Designing a minibinder against a LapB rubredoxin domain protein

The target is a LapB rubredoxin metal binding domain-containing protein from Candidatus Rokubacteria bacterium, possibly just one domain of it. The site is a mostly helical stretch near its N-terminus, where nonpolar side chains lie among charged ones.

Target sequence: MPAGRSRTSRARRALAVALGRVFLELEMLDEAADQFEKVEVRAPGSAVVHALLGAVFERRGETREAFEEYRRALLLGHAFDWPFRCEACGAAAPMWQDRCAQCRRWNSLRAAGA

Starting minibinder, 70 residues: MSEEEREAIREMVEELEEAVEDEDADAAFRIFRRRFGKRMSKRALRALRHLLPVLRELSDSPEVFRRLLS

Structure prediction before any mutation:
């Protein structure tokens, strides 16, 4: 039994992303951006949306803006490929440890980007 | 790509957004099928394949997917 609101909301988001990709492939860049912005407004922080906005900026020749969007996508989606970081002081660690080697706080290391 | 084709795609998108908002899968498939009956470039048809997963989610109708994949 589908919950109408949950399924409709997911369908609306999926549609906006898909339409944005159609427009992007057809070089209708303003229409593509409009679709991706709809998703960002309703559900901020999507790595996919930022990657797609990066592609729009790239196609427009706006290289600096494209780089920033691509970088944001990497942080949102792939940052946990980095080692652990202390949530208290920000120190990076190559392996999980029970105490942060820098600030000595217990159980503060988390996988980055999650 | 011609401006006529761009406008046709914009019209399809407006209709499709309305059908999805109404959860009207039959309307969504009719809109998509009608647009495939119009003159569209191979580029536009390839791009429109991005919509297949959304149409699948709205309906269990395999006939639309069979046409689009053929």
């Amino acid at each position: 039994m589908p919950a109408g609101r949950s399924r409709t909301s997911r369908a609306r988001r999926a549609l906006a992303v898909a339409l944005g990709r159609v427009f992007l492939e057809l070089e209708m860049l303003d229409e593509a951006a409009d679709q991706f912005e709809k998703v960002e407004v309703r559900a901020p922080g999507s790595a996919v949306v930022h990657a797609l906005l990066g592609a729009v900026f790239e196609r427009r020749g706006e290289t600096r803006e494209a780089f920033e969007e691509y970088r944001r996508a990497l942080l949102l989606g792939h940052a946990f490929d980095w080692p652990f970081r202390c949530e208290a002081c920000g120190a990076a660690a190559p392996m999980w440890q029970d105490r942060c080697a820098q600030c000595r706080r217990w159980n503060s290391l988390r996988a980055a980007g999650a | 790509m011609s401006e006529e084709e761009r406008e046709a795609i914009r019209e399809m998108v407006e209709e499709l957004e309305e059908a999805v908002e109404d959860e009207d899968a039959d309307a969504a498939f009719r809109i998509f099928r009608r647009r495939f009956g119009k003159r569209m470039s191979k580029r536009a048809l390839r791009a429109l394949r991005h919509l297949l997963p959304v149409l699948r989610e709205l309906s269990d109708s395999p006939e639309v997917f069979r046409r689009l994949l053929s």

Every structure and outcome here comes from computation, with no affinity measured. Each variant makes replacements in the binder and is compared with the parent sequence, the best design so far, which stays in place unless a variant improves on it.

1. Problem: Binder E17 packs on target L15 and L19, hydrogen-bonds to Q35 and forms a salt bridge with K38, while binder E23 hydrogen-bonds to target T8. Could E to Q at position 17 with E to R at position 23 wreck binding? Solution: No, predicted binding is about the same. Q17 keeps everything but the salt bridge, and R23 bonds to the backbone of target R7, despite their like charges. Neither acid seems essential.

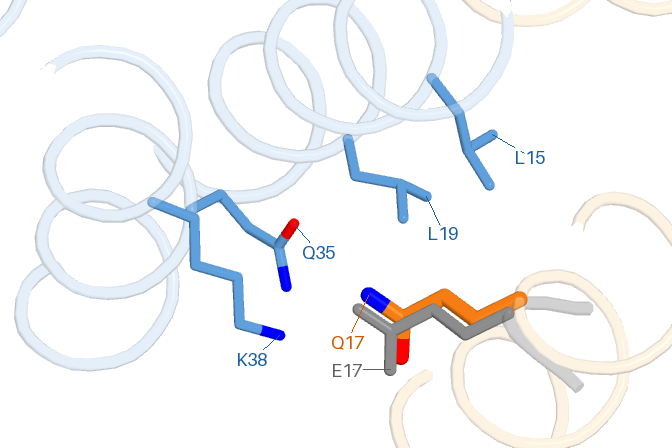
E to Q at position 17 beside target L15, L19, Q35 and K38, with the old side chain gray, the new one orange and target residues blue. Here and below, any dashes link polar atoms that lie close in one sampled model; only those that persist from model to model count as bonds in the text.

2. Problem: Binder R10 packs on target M28 and forms a salt bridge with E31. With R to Q at position 10, which way does binding move? Solution: Sharply downward, the prediction says. Q10 hardly reaches either partner, and binder E17 loses target L19 and Q35. A long, positive side chain probably anchors this part of the first helix.

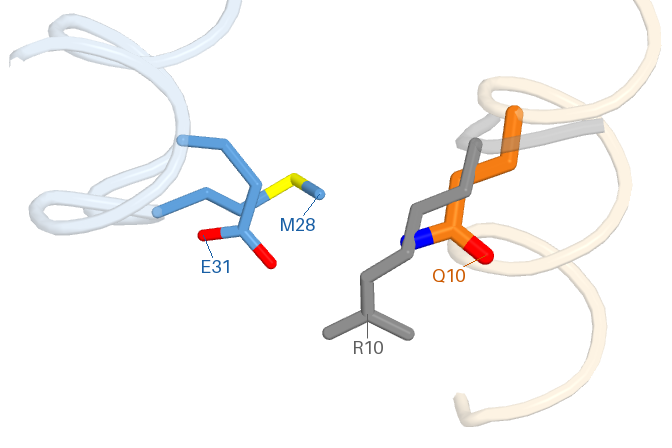
R to Q at position 10, with target M28 and E31.

3. Problem: Binder L48, in the third helix, only grazes target V22. What would you anticipate from L to V at position 48? Solution: A large predicted decline. The variant cannot be placed on the target with confidence, so contacts offer no explanation. Short, branched valine may support the binder's own helix packing poorly.

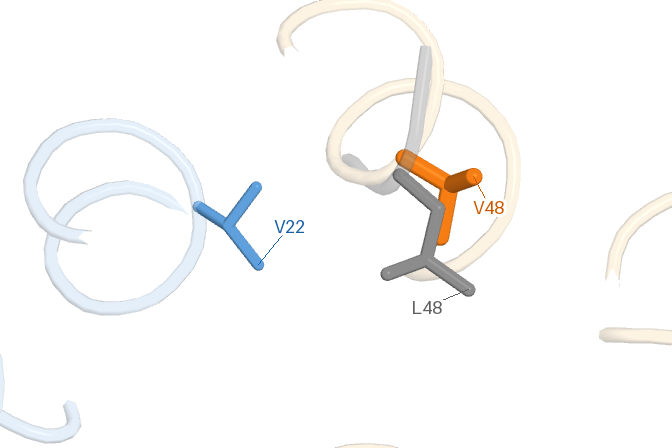
L to V at position 48, with target V22.

4. Problem: Binder E17 contacts target L15, L19, Q35 and K38, and binder R46 pairs with target E25. Should E to K at position 17 with R to T at position 46 be avoided? Solution: Yes, predicted binding drops steeply. K17 retains only L15, and T46 touches E25 without a salt bridge. Lysine near target K38 is plausibly repelled, though either replacement could be responsible.

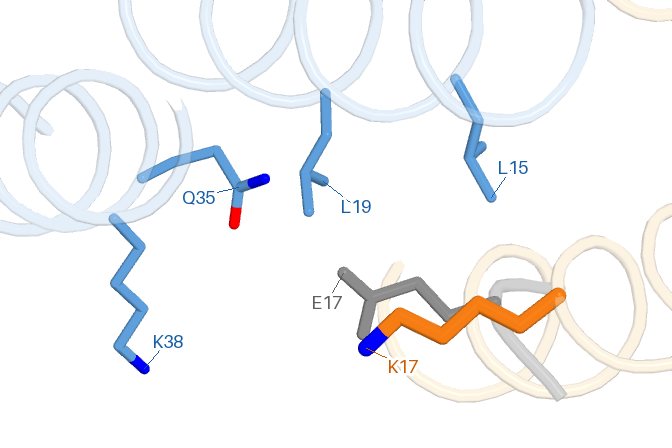
E to K at position 17, with target L15, L19, Q35 and K38.

5. Problem: Binder R10 pairs with target E31, and binder E57 with the target's own R10. Does the binder attach better after R to K at position 10 and E to R at position 57? Solution: No, it is predicted to attach about as before. K10 preserves the salt bridge and the packing on target M28, suggesting that either long base will serve. R57 sits near a like charge with no evident net cost.

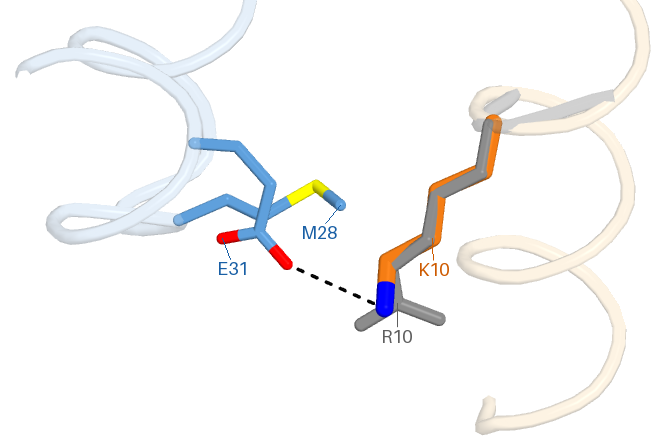
R to K at position 10, with target M28 and E31.

6. Problem: Binder A44 just brushes target L26. Is A to R at position 44 cause for worry? Solution: Yes, binding is predicted to worsen greatly. R44 adds no real contact, and binder E17 loses target L19 and Q35. The bulky side chain may shift how the binder sits.

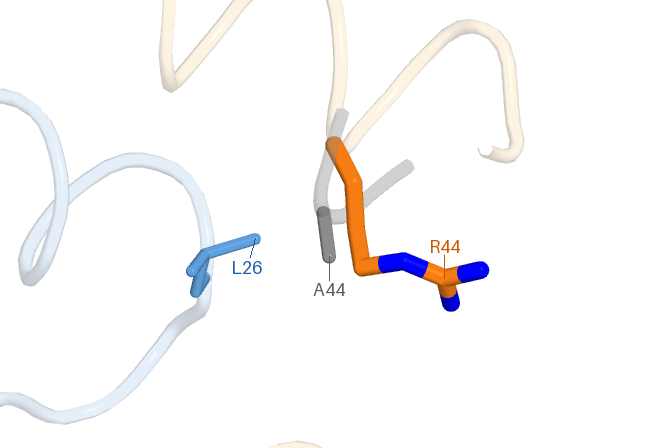
A to R at position 44, with target L26.

7. Problem: Binder R10 and E21 form salt bridges with target E31 and R12, respectively. Where does binding go with R to Y at position 10 and E to I at position 21? Solution: Downward, in the model. Y10 keeps target M28 but offers E31 only a hydrogen bond, I21 finds no lasting partner, and the first helix loses other contacts. The missing positive charge is a likely contributor, though the replacements are not separated.

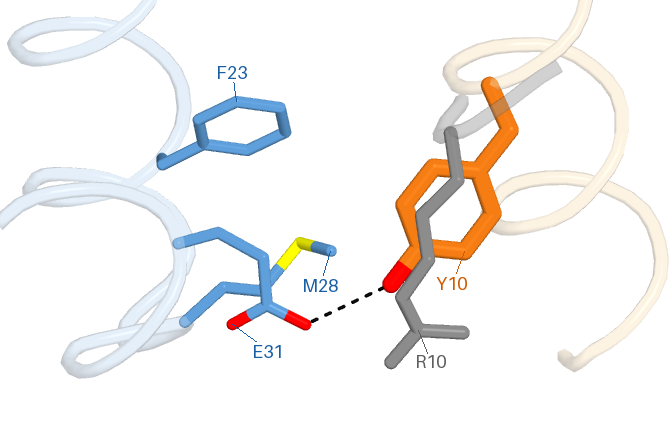
R to Y at position 10, with target F23, M28 and E31.

8. Problem: Binder E21 pairs with target R12, and binder L48 lies at the edge of target V22. What do you expect from E to A at position 21 with L to M at position 48? Solution: A predicted improvement, and this variant becomes the parent sequence. Neither new side chain makes much contact, but binder A44 now packs on target L26. The helices may settle more comfortably, though neither replacement can take the credit alone.

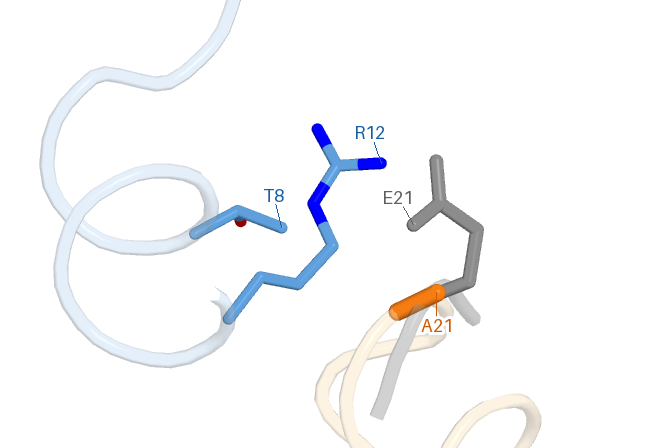
E to A at position 21, with target T8 and R12.

9. Problem: Binder E23 bonds to target T8, and binder A47 nestles against target V22, E25 and L26. Is E to A at position 23 with A to L at position 47 a pairing to avoid? Solution: Yes, computed binding falls a long way. A23 nearly leaves T8, L47 loses V22, and binder R43 and A44 come off L26. Leucine may wedge the helices apart, although the lost hydrogen bond could also matter.

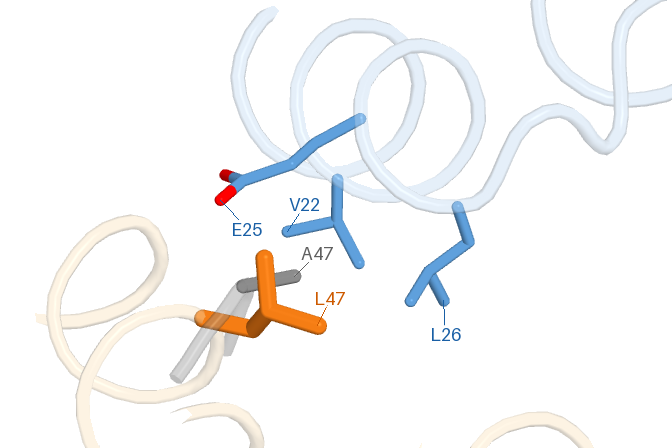
A to L at position 47, with target V22, E25 and L26.

10. Problem: Binder M1 packs on target L26 and M28, while binder I9 skims those two and F23. Do M to F at position 1 and I to A at position 9 make it attach better? Solution: No, it is predicted to attach far less well. F1 keeps only L26, and although A9 packs on F23, binder E17 and R43 lose contacts. Together the replacements seem to disturb the fit over this nonpolar patch.

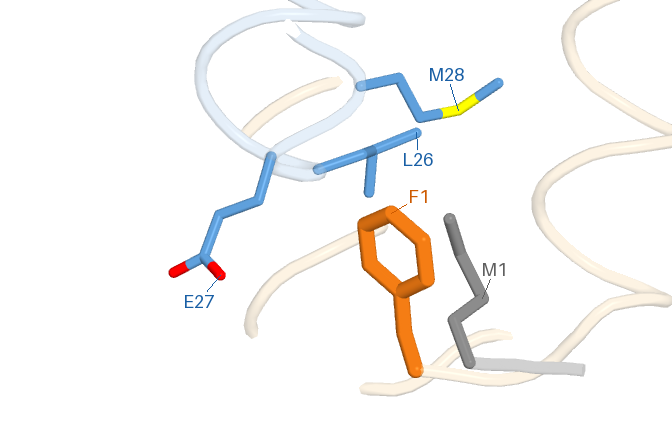
M to F at position 1, with target L26, E27 and M28.

11. Problem: Binder I9 makes only glancing contact with target F23, L26 and M28. Should I to V at position 9 worry us? Solution: Yes, predicted binding weakens. V9 actually packs on F23 and L26, so the contacts do not explain the decline. Isoleucine may fill space within the binder better.

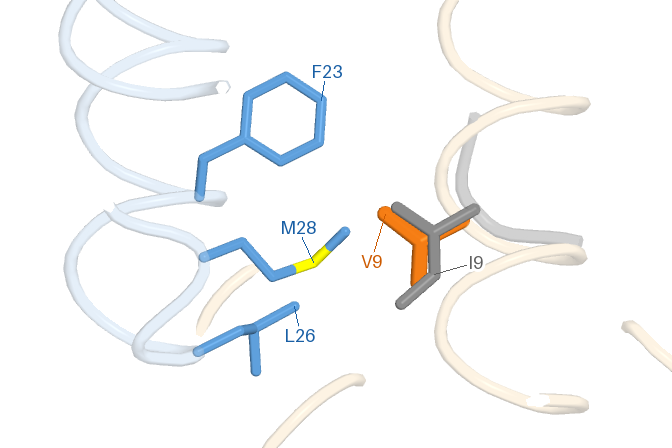
I to V at position 9, with target F23, L26 and M28.

12. Problem: Binder M1 rests on target L26 and M28. If the parent sequence acquires M to P at position 1, which way does binding move? Solution: Down, by prediction. P1 reaches only L26, and binder L16 loses target L15, despite gains elsewhere. Methionine's length and flexibility probably suit this end of the site.

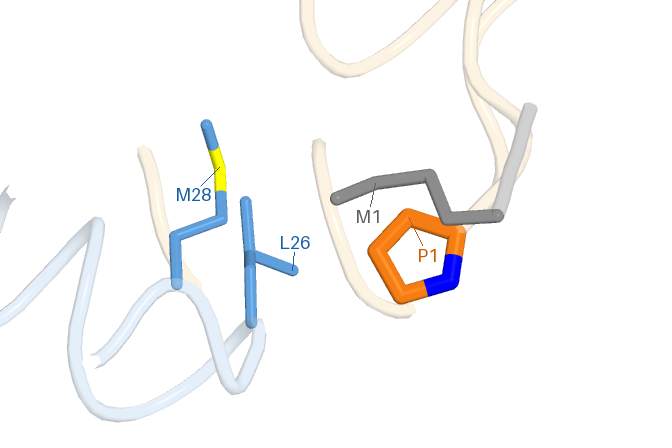
M to P at position 1, with target L26 and M28.

13. Problem: Binder V13 packs on target L19 and F23. What outcome would you anticipate for V to A at position 13? Solution: Better predicted binding, so the replacement is carried forward in the parent sequence. A13 keeps both partners, and binder I9 gains target L26 as binder A44 loses it. Alanine favors helices, and its small size may let the first helix lie closer.

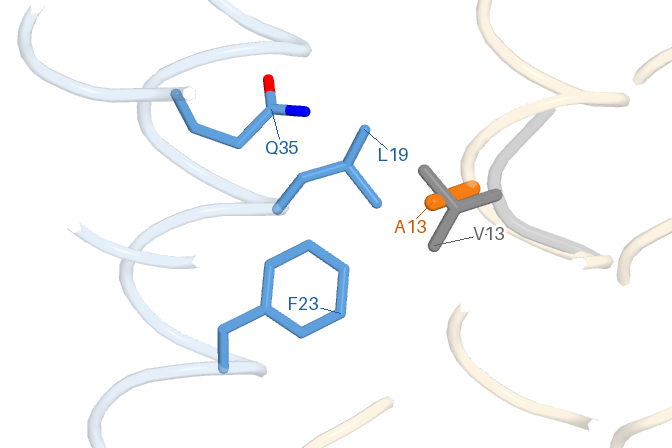
V to A at position 13, with target L19, F23 and Q35.

14. Problem: Binder L51 covers target A18, L19 and V22, while binder V64, in the fourth helix, has no stable target contact. Should we avoid L to A at position 51 with V to Q at position 64? Solution: Yes, modelled binding drops. A51 scarcely reaches A18, and Q64 stays off the target. Lost nonpolar packing is the likelier cause, though Q64 could affect the fold.

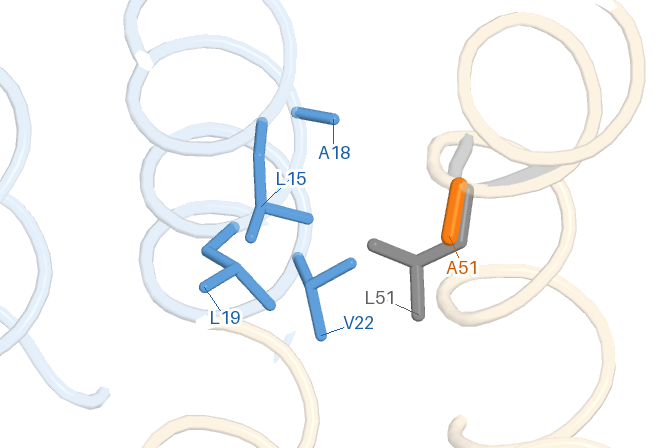
L to A at position 51, with target L15, A18, L19 and V22.

15. Problem: Binder S70, the last residue, makes no consistent contact with the target. Does S to Q at position 70 improve attachment? Solution: No, the prediction is about as before. Q70 is also out of contact, which probably explains the tolerance. Binder E57 loses its salt bridge to target R10 at no apparent cost.

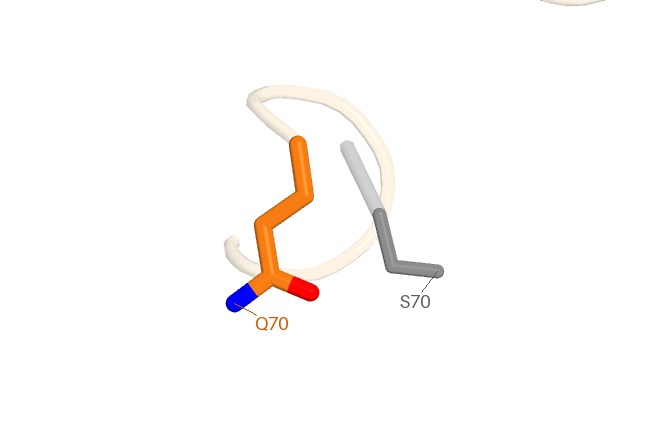
S to Q at position 70, with no target residue close enough to draw.

16. Problem: Binder M1 now packs on target L26 alone, and binder L51 on target A18, L19 and V22. Might M to P at position 1 with L to A at position 51 damage binding? Solution: Yes, a large loss is predicted. P1 keeps L26, but A51 makes only faint contact and binder V54 loses target A14. Both replacements appeared in weaker variants earlier, so their costs may add up.

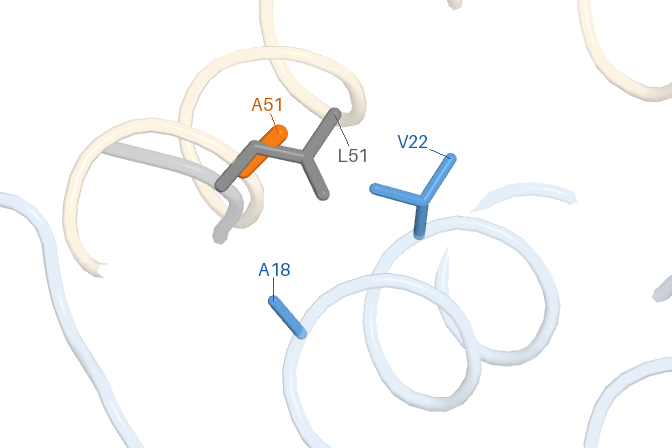
L to A at position 51, with target A18 and V22 and the old binder laid onto the new pose.

17. Problem: Binder E57 forms a salt bridge with target R10. Which direction does binding take with E to D at position 57? Solution: Probably neither, as predicted binding stays about level. The shorter D57 holds no lasting contact, again suggesting that this peripheral bridge contributes little.

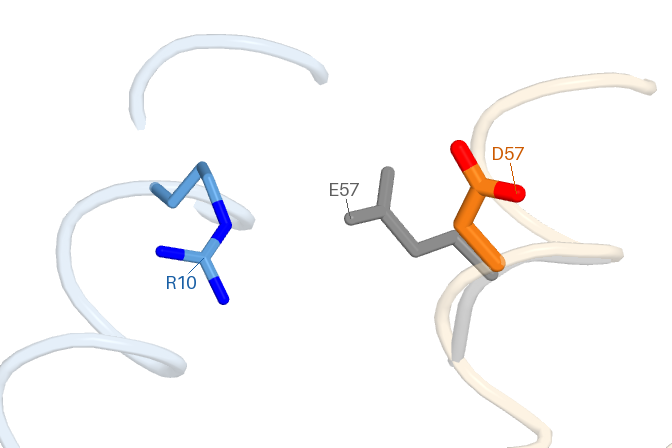
E to D at position 57, with target R10.

18. Problem: Binder A47 sits against target V22, E25 and L26. What would you expect from A to Y at position 47? Solution: A steep predicted decline. Y47 loses E25, and neighboring binder L51 loses target V22. As with leucine, the side chain seems too large for this close approach.

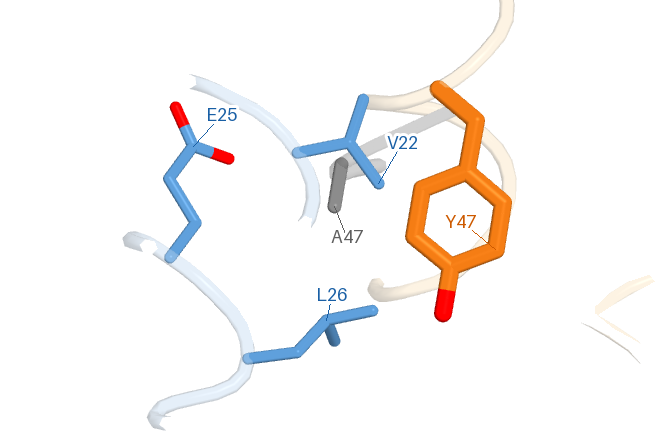
A to Y at position 47, with target V22, E25 and L26.

The best design overall is variant 13, which carries V to A at position 13, E to A at position 21 and L to M at position 48. Its interface is modelled with confidence, and it is predicted to bind far better than the start.

Final sequence: MSEEEREAIREMAEELEEAVADEDADAAFRIFRRRFGKRMSKRALRAMRHLLPVLRELSDSPEVFRRLLS

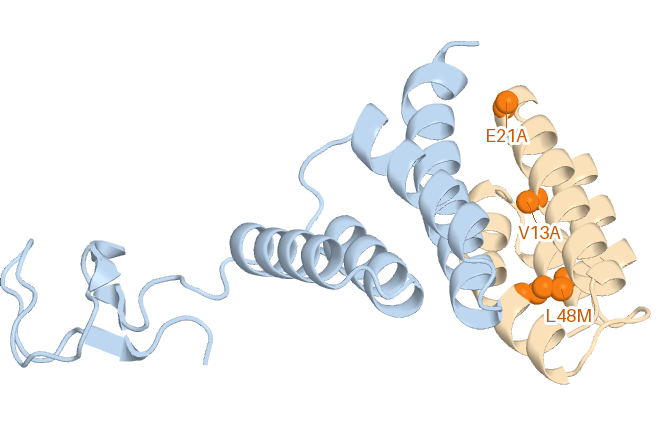
The whole final complex, with the target pale blue, the binder pale orange and side chains that differ from the start as orange spheres.

What does this target want? The predictions favor a close fit of the binder's first and third helices over target L15, A18, L19, V22, F23 and L26. That means alanine at binder positions 13, 44 and 47, leucine at 51, and methionine at 1 and isoleucine at 9 near the target's loop. Binder L16, V20, H50 and V54 also pack here but were never varied. Alanine at 21 and methionine at 48 are favored as a pair.

Among polar contacts, the predictions favor arginine or lysine at binder position 10, facing target E31, and glutamate or perhaps glutamine at 17, bonding to target Q35. The salt bridges from binder positions 21 and 57 look dispensable. The models argue against bulk at 44 or 47, a neutral residue at 10, valine at 9 or 48 and proline at 1, and, less directly, against lysine at 17 and alanine at 51.